Engineer: The target is an archaeal acetyltransferase (GNAT) domain protein.

Target sequence: MVGLLFDASSEENEIIPEDKPSFSVRRAKRSDMAAVREMIETLFPSGRSRQLPGDKYLVAERKGLPIGFCHYRMRGKICYIAGLGVLAHYREHGVGSHLMAEVLYDADRKGIQTTYLKVRALNSATKLYLQFGFFERRMGETLLLVRKRQN

Starting binder: EEYLSQSYDNIPLKEDKINEQIILDALLEQGIINSSEDLKKVTKRFDNFFFVEAETKDFAYDIIVYRFGDKIKILGRKRPLN

Structure prediction before any mutation:
Amino acid sequence: MVGLLFDASSEENEIIPEDKPSFSVRRAKRSDMAAVREMIETLFPSGRSRQLPGDKYLVAERKGLPIGFCHYRMRGKICYIAGLGVLAHYREHGVGSHLMAEVLYDADRKGIQTTYLKVRALNSATKLYLQFGFFERRMGETLLLVRKRQN
Amino acid sequence: EEYLSQSYDNIPLKEDKINEQIILDALLEQGIINSSEDLKKVTKRFDNFFFVEAETKDFAYDIIVYRFGDKIKILGRKRPLN
Repeated sequence: MVGLLFDASSEENEIIPEDKPSFSVRRAKRSDMAAVREMIETLFPSGRSRQLPGDKYLVAERKGLPIGFCHYRMRGKICYIAGLGVLAHYREHGVGSHLMAEVLYDADRKGIQTTYLKVRALNSATKLYLQFGFFERRMGETLLLVRKRQN
Repeated sequence: EEYLSQSYDNIPLKEDKINEQIILDALLEQGIINSSEDLKKVTKRFDNFFFVEAETKDFAYDIIVYRFGDKIKILGRKRPLN
């Protein structure tokens, strides 16, 4: 698996916060990267895509603490989402969808024609990706999800 | 300072798909715009995912409107005019 997105598949825990968690999404700063790496190791302990020069990171944060991330890169007219994850306690509150919306907005403004990502089959986040216009192409145990720019 | 967008309250989606009237009503309800004339452009990127441009007296807005389950999500970027 080259990249892992939404690691909610291993254990779908019921998350019932008493109130709506507030959070914000921003571009990661250099000072965020230690926390981002720690979050990645927590969410994807078996490993994920290597960081390459020019890669982009978004951070979702609540009360100053990272609770989600998106790692992506753009080359030519193609955007690859290498990783998207939300800490288990904060799932089902729109953090992942906010991260995805921001990546797709960034891609569209930059003339990206194709955005893709890879997940294992039966990943519980597939519903989210389909809602954002991705369609499936099966590659054995790996599901390739592709989004083409409309217009 | 570097936040990309502000998330507004979730709005129930009672239709199968988001349309322009639903977007207009949602932006008015949230107080992002004050009249239909403030809504400048609605671009459907795919079903239930829209880029929206709005402009009030003092601010321009770049907005993402999309479906999340049975609700509408609105993400807005506000910038001063001039």

Analyst: Every structure and binding outcome here is a computed prediction, not an assay result.

Engineer: Take the binder mutations E to W at position 2, F to L at 49, I to M at 64 and R to H at 67. Do they strengthen or weaken the complex?

Analyst: They are predicted to weaken it greatly, so the starting design stays the running best. There, F49 rests on the target's A101, L104 and F132, and I64 on its A101 and Y105. E2 only grazes the target, and R67 makes no lasting contact. The mutant cannot be placed reliably. Reshaping that hydrophobic core may be the cost, but no single mutation can be blamed.

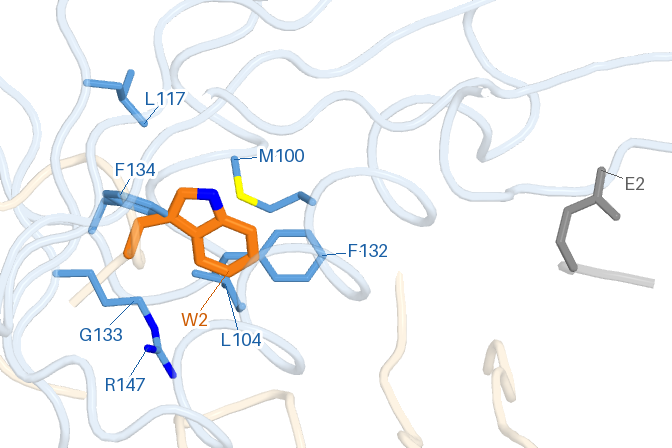
E to W at position 2, overlaid on the earlier pose, with target L104, F132 and R147 drawn; old side chain gray, new one orange, target residues blue. Dashes in these pictures mark polar contacts in a single prediction; some don't hold up in repeat predictions, and the text doesn't count them.

Engineer: Does D to V at position 62, in the fourth strand, improve recognition?

Analyst: No, predicted recognition worsens sharply, leaving no dependable pose. D62 only brushes the target's Y105, so its contacts don't explain a loss this large.

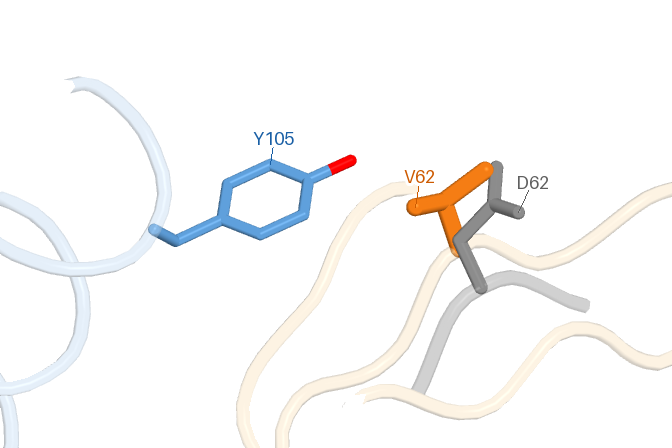
D to V at position 62, with target Y105.

Engineer: Would E to D at position 2 with I to A at 64 be a gain or a loss?

Analyst: A predicted loss, with an uncertain pose. E2 sits in a loop at the margin, whereas I64 covers the target's A101 and Y105 from the fourth strand. Alanine would probably leave a gap there, though this pair alone cannot establish that.

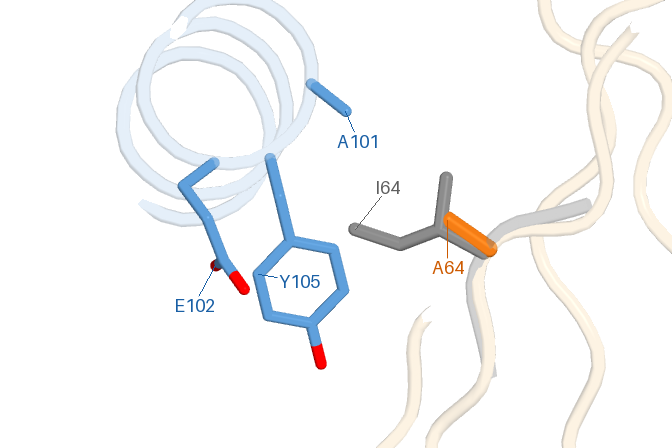
I to A at position 64, overlaid on the earlier pose, with target A101, E102 and Y105.

Engineer: Is E to D at position 2 with F to K at 46 worth pursuing?

Analyst: No, it is expected to bind far worse, and no convincing pose emerges. F46, in the second strand, lies against the target's F132, G133 and R147. Lysine would bring a positive charge near that arginine, so repulsion is one possibility.

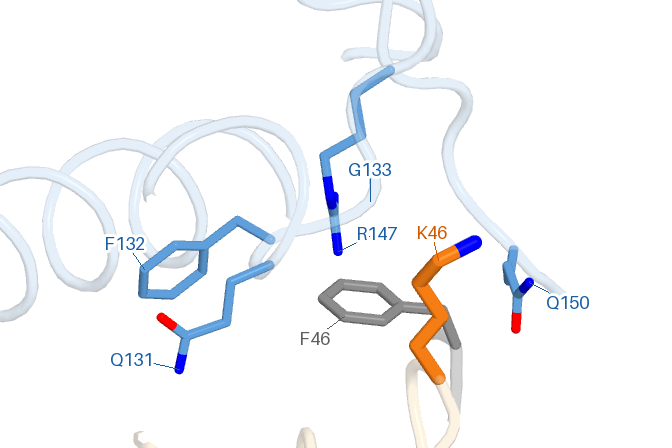
F to K at position 46, with target F132, G133 and R147.

Engineer: Judge R to L at position 45: does binding drop?

Analyst: Yes, predicted binding drops steeply, and the binder's placement becomes unclear. R45, also in the second strand, forms a salt bridge with the target's D108 and a hydrogen bond to its Q150 backbone. Leucine's side chain can do neither. Those links apparently outweigh the like charge of the target's nearby R149.

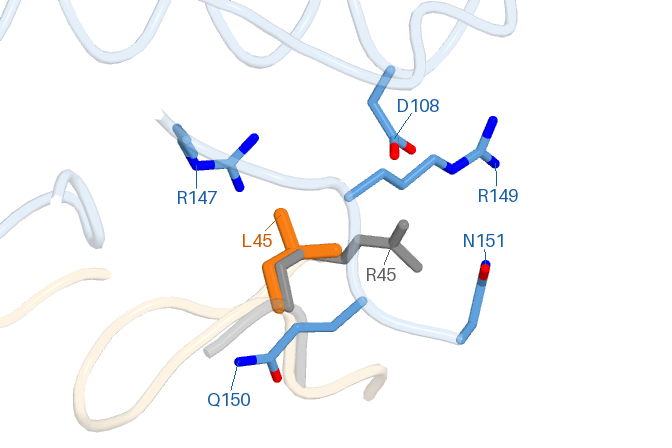
R to L at position 45, overlaid on the earlier pose, with target D108, R149 and Q150.

Engineer: Does F to E at position 46 strengthen or weaken the complex?

Analyst: It does neither in the predictions, and is not kept. Glutamate still lies against the target's F132 and G133, and replaces packing on R147 with a salt bridge. The binder's I64 picks up target E102, while its Y66 trades a hydrogen bond with target S97 for bonds to the G94 and H98 backbone. The ring at 46 seems dispensable, and a new salt bridge need not bring a net gain.

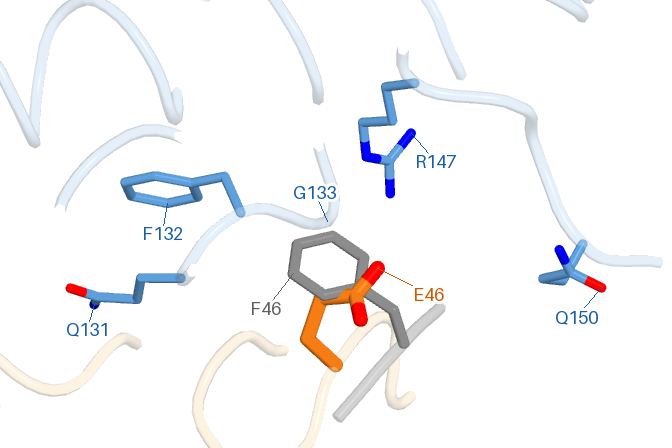
F to E at position 46, with target F132, G133 and R147.

Engineer: Does E to D at position 2, by itself, improve recognition?

Analyst: No, predicted recognition is about the same, so it is left out. Either acid merely skims the target's R26 and R27. That points to alanine 64 and lysine 46 as the likely causes of the earlier paired losses.

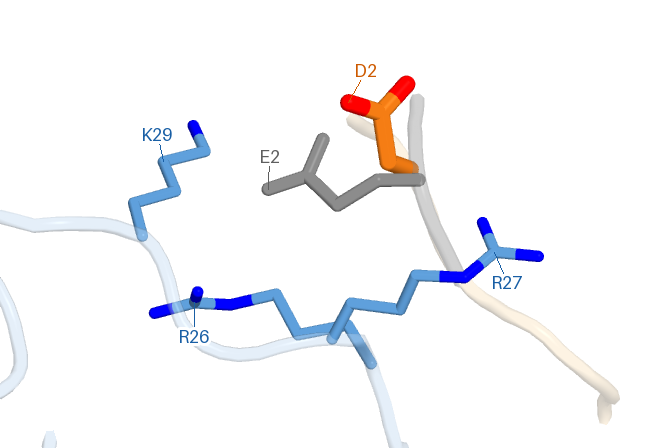
E to D at position 2, with target R26 and R27.

Engineer: Would F to Y at position 46 with F to I at 51 be a gain or a loss?

Analyst: Neither, as modelled, so the starting design still stands. Tyrosine keeps the target's G133 but exchanges F132 and R147 for Q150. Isoleucine, in the third strand, keeps target Y105 and lets go of D108, which the binder's R45 now leans on. The binder's F68 moves from target G94 to E12. Both mutations may be tolerated, or their effects may cancel.

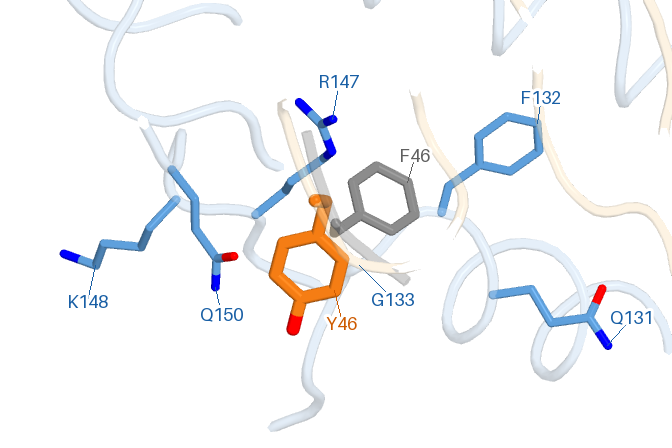
F to Y at position 46, with target G133, R147 and Q150.

Engineer: Is L to K at position 4 with Y to F at 66 worth pursuing?

Analyst: Yes, it is predicted to bind better and becomes the running best. In the first strand, L4 packs against the target's V25, R26, R27, L58 and E102, and pairs backbone to backbone with V25. Lysine instead lies along target S24 and R26 and forms a salt bridge with E61, despite R26's like charge. The binder's S5 takes over the backbone pairing, and both S5 and I64 gain packing on target E102. F66 loses the hydrogen bond to target S97 but still covers S97, A101 and F132, suggesting that the ring matters more than the hydroxyl. The credit cannot be divided between the mutations.

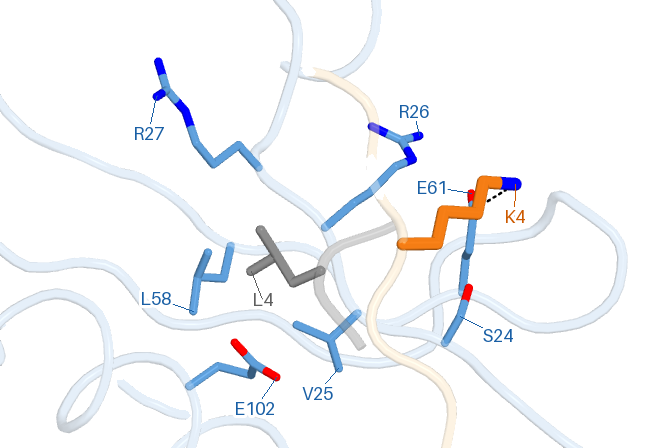
L to K at position 4, with target V25, R26 and E61.

Engineer: Judge S to Q at position 7: does binding drop?

Analyst: Yes, it drops in the prediction. Serine, in the first strand, lightly touches the target's F23 and H98, while the longer glutamine settles against F23. The added packing doesn't explain the loss.

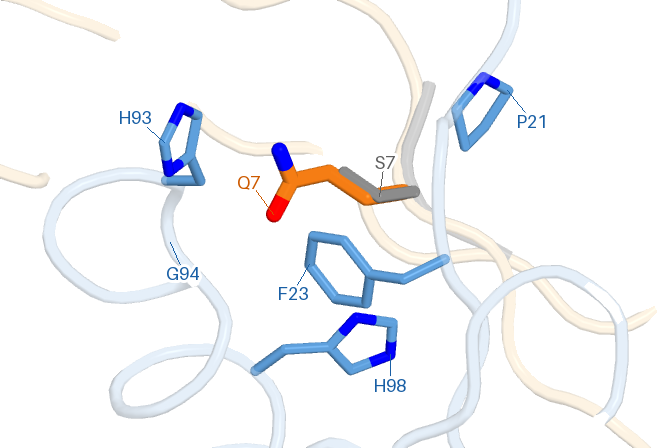
S to Q at position 7, with target F23 and H98.

Engineer: Do S to R at position 7, R to I at 45, R to K at 67 and L to W at 75 strengthen or weaken the complex?

Analyst: They weaken the modelled complex severely, and no pose can be trusted. Isoleucine cannot keep R45's salt bridge with target D108, echoing the leucine mutant. Tryptophan might also crowd the target's H98, where L75 rests. S7 is peripheral, and R67 bonds to target Q131 through its backbone, which lysine could also do. Position 45 is a suspect, but is not isolated.

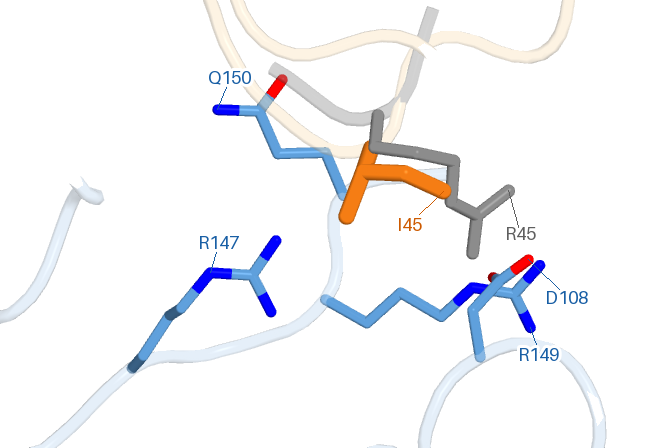
R to I at position 45, with target D108 and R149.

Engineer: Does Q to K at position 6 improve recognition?

Analyst: No, computed recognition worsens. Glutamine, in the first strand, grazes the target's F23, S24 and H98. Lysine brushes only H98, and the binder shifts on the target. Such light contacts offer no clear cause.

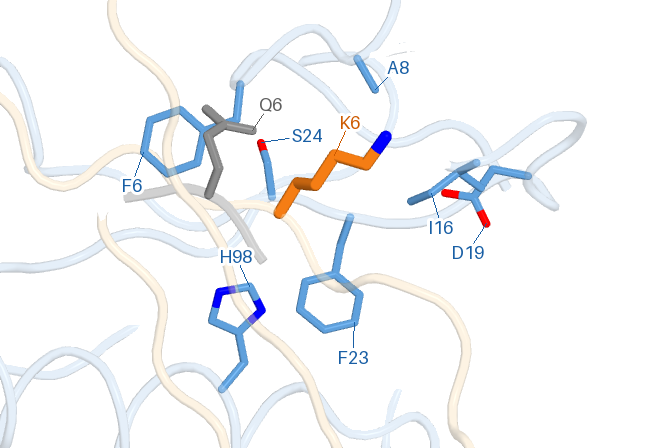
Q to K at position 6, with target F23, S24 and H98.

Engineer: Would F to G at position 46 be a gain or a loss?

Analyst: A large predicted gain, making this the running best. Glycine gives up the packing on the target's F132, G133 and R147 and only just reaches Q150. Next door, the binder's R45 now packs against target D108 and R149 while keeping its salt bridge. Removing the side chain may give the strand room or flexibility to seat that arginine, which glutamate, tyrosine and lysine would not offer to the same degree. R45 also leans on D108 in the neutral tyrosine mutant, so that contact alone is unlikely to explain the gain.

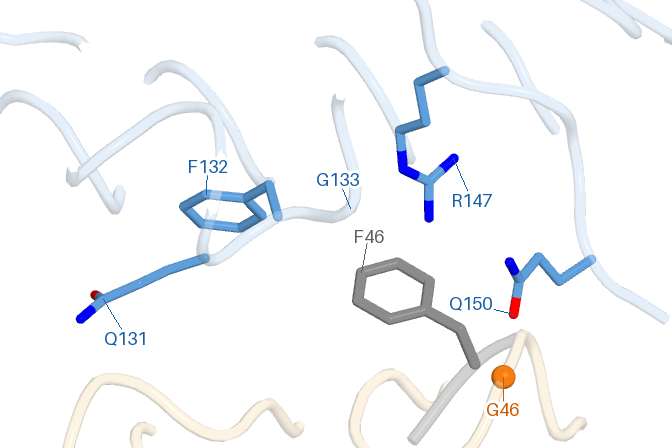
F to G at position 46, with target F132, R147 and Q150.

Engineer: Is K to Q at position 4 worth pursuing?

Analyst: No, it is expected to bind worse. Glutamine keeps the packing on the target's S24 and R26, but the salt bridge to E61 becomes a neutral hydrogen bond. A new salt bridge from binder D9 to target K20, and packing of binder F49 on target R147, don't compensate. The positive charge at position 4 appears to matter.

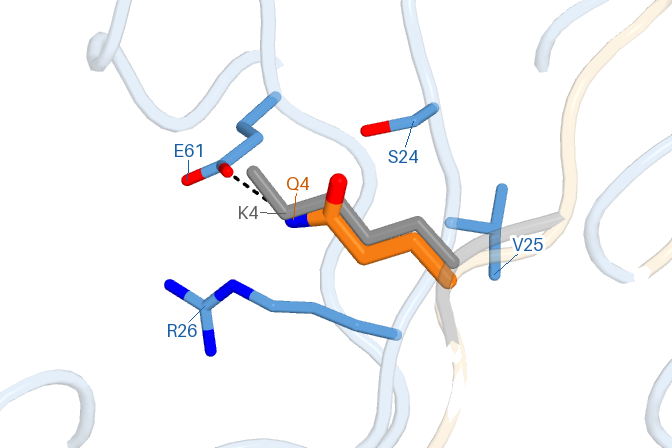
K to Q at position 4, with target S24, R26 and E61.

Engineer: Judge Q to N at position 6: does binding drop?

Analyst: Yes, modelled binding drops. The shorter amide skims the same target residues, F23, S24 and H98, and the differences lie elsewhere. The binder's K4 loses its salt bridge to target E61, its S5 loses packing on V25, and its F68 leaves L128, although its R45 and F49 gain contacts with target R147. Position 6 may influence how the binder sits, which would fit the shift with lysine too.

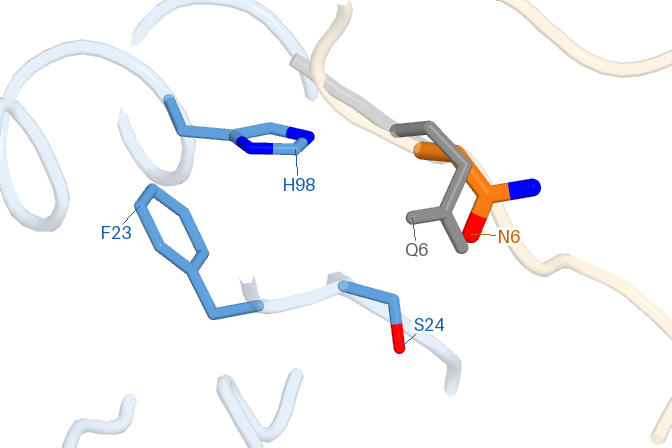
Q to N at position 6, with target F23, S24 and H98.

Engineer: Do R to L at position 45, G to E at 46, F to Y at 66 and F to E at 68 strengthen or weaken the complex?

Analyst: They weaken it greatly in the prediction, with no reliable placement. Leucine removes the salt bridge to target D108, glutamate puts a side chain back at 46, and tyrosine restores the hydroxyl at 66. F68 lies on the target's S97, L128, Q131 and F132, a partly hydrophobic patch that probably suits a ring better than an acid. Leucine 45 is already damaging alone in the starting design, so the other mutations' shares are unknown.

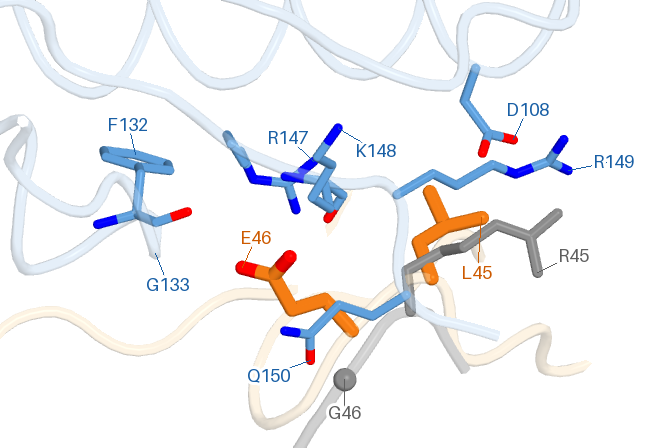
R to L at position 45 and G to E at 46, overlaid on the earlier pose, with target D108, R147 and R149.

Engineer: Do S to Q at position 7, D to A at 9, E to D at 15 and I to L at 72 improve recognition?

Analyst: Yes, predicted recognition improves, and this becomes the running best. Position 7 only grazes the target's H98 either way, and the others make no lasting target contact before or after. Elsewhere, the binder's G69 backbone gains a hydrogen bond to target Q131, and its L75 gains packing on target A101. The effect seems indirect and cannot be assigned to one mutation, especially as glutamine 7 alone is a loss in an earlier background.

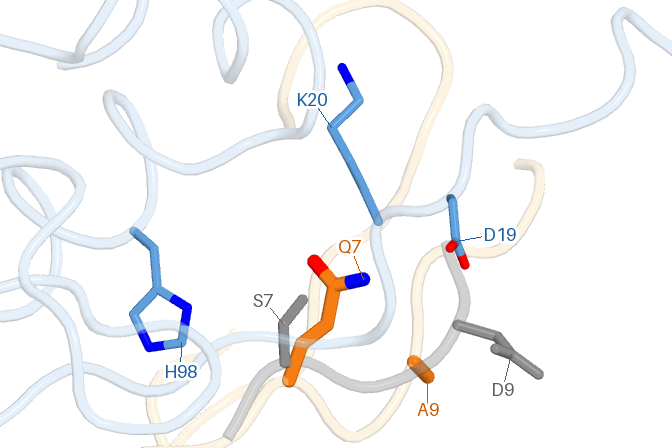
S to Q at position 7 and D to A at 9, with target D19, K20 and H98.

Engineer: Which design is best overall?

Analyst: That last mutant, predicted to bind far better than the start, with a confidently modelled interface. It carries K4, Q7, A9, D15, G46, F66 and L72.

Final binder: EEYKSQQYANIPLKDDKINEQIILDALLEQGIINSSEDLKKVTKRGDNFFFVEAETKDFAYDIIVFRFGDKLKILGRKRPLN

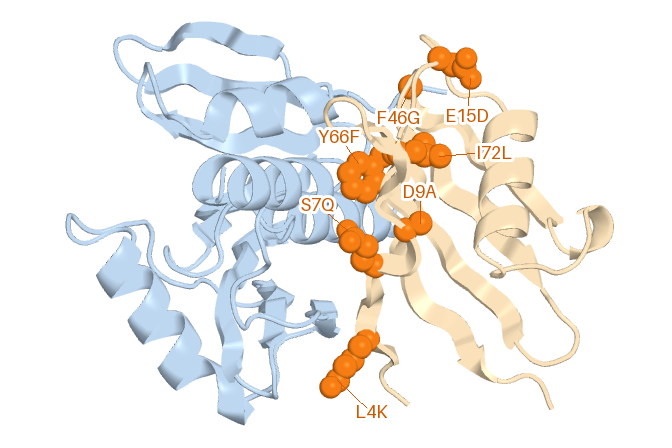
The whole final complex, target pale blue and binder pale orange, with side chains that differ from the start as orange spheres.

Engineer: What does this target want from a binder?

Analyst: The predictions favor hydrophobic side chains on strands laid across its helices. The binder's F49, F51, I64, F66, F68 and L75 together cover the target's H98, A101, L104, Y105, L128 and F132, although none of these binder positions is varied alone.

Around that core, they favor positive side chains meeting the target's acids: binder K4 with E61, R45 with D108, and R77 with E102. The first two have direct support from single mutations. The binder's S5 pairs with the target's V25 backbone and hydrogen-bonds to its H98 and E102, while binder K73 bonds to target S97 and the G69 backbone to target Q131. At binder position 46, glycine is favored over keeping any of the side chains tried.

They argue against a hydrophobic replacement for R45, glutamine at 4 and, less directly, alanine at 64 or lysine at 46. They also favor keeping the binder's Q6 and D62, since the replacements tried cost predicted binding even though those residues hardly meet the target.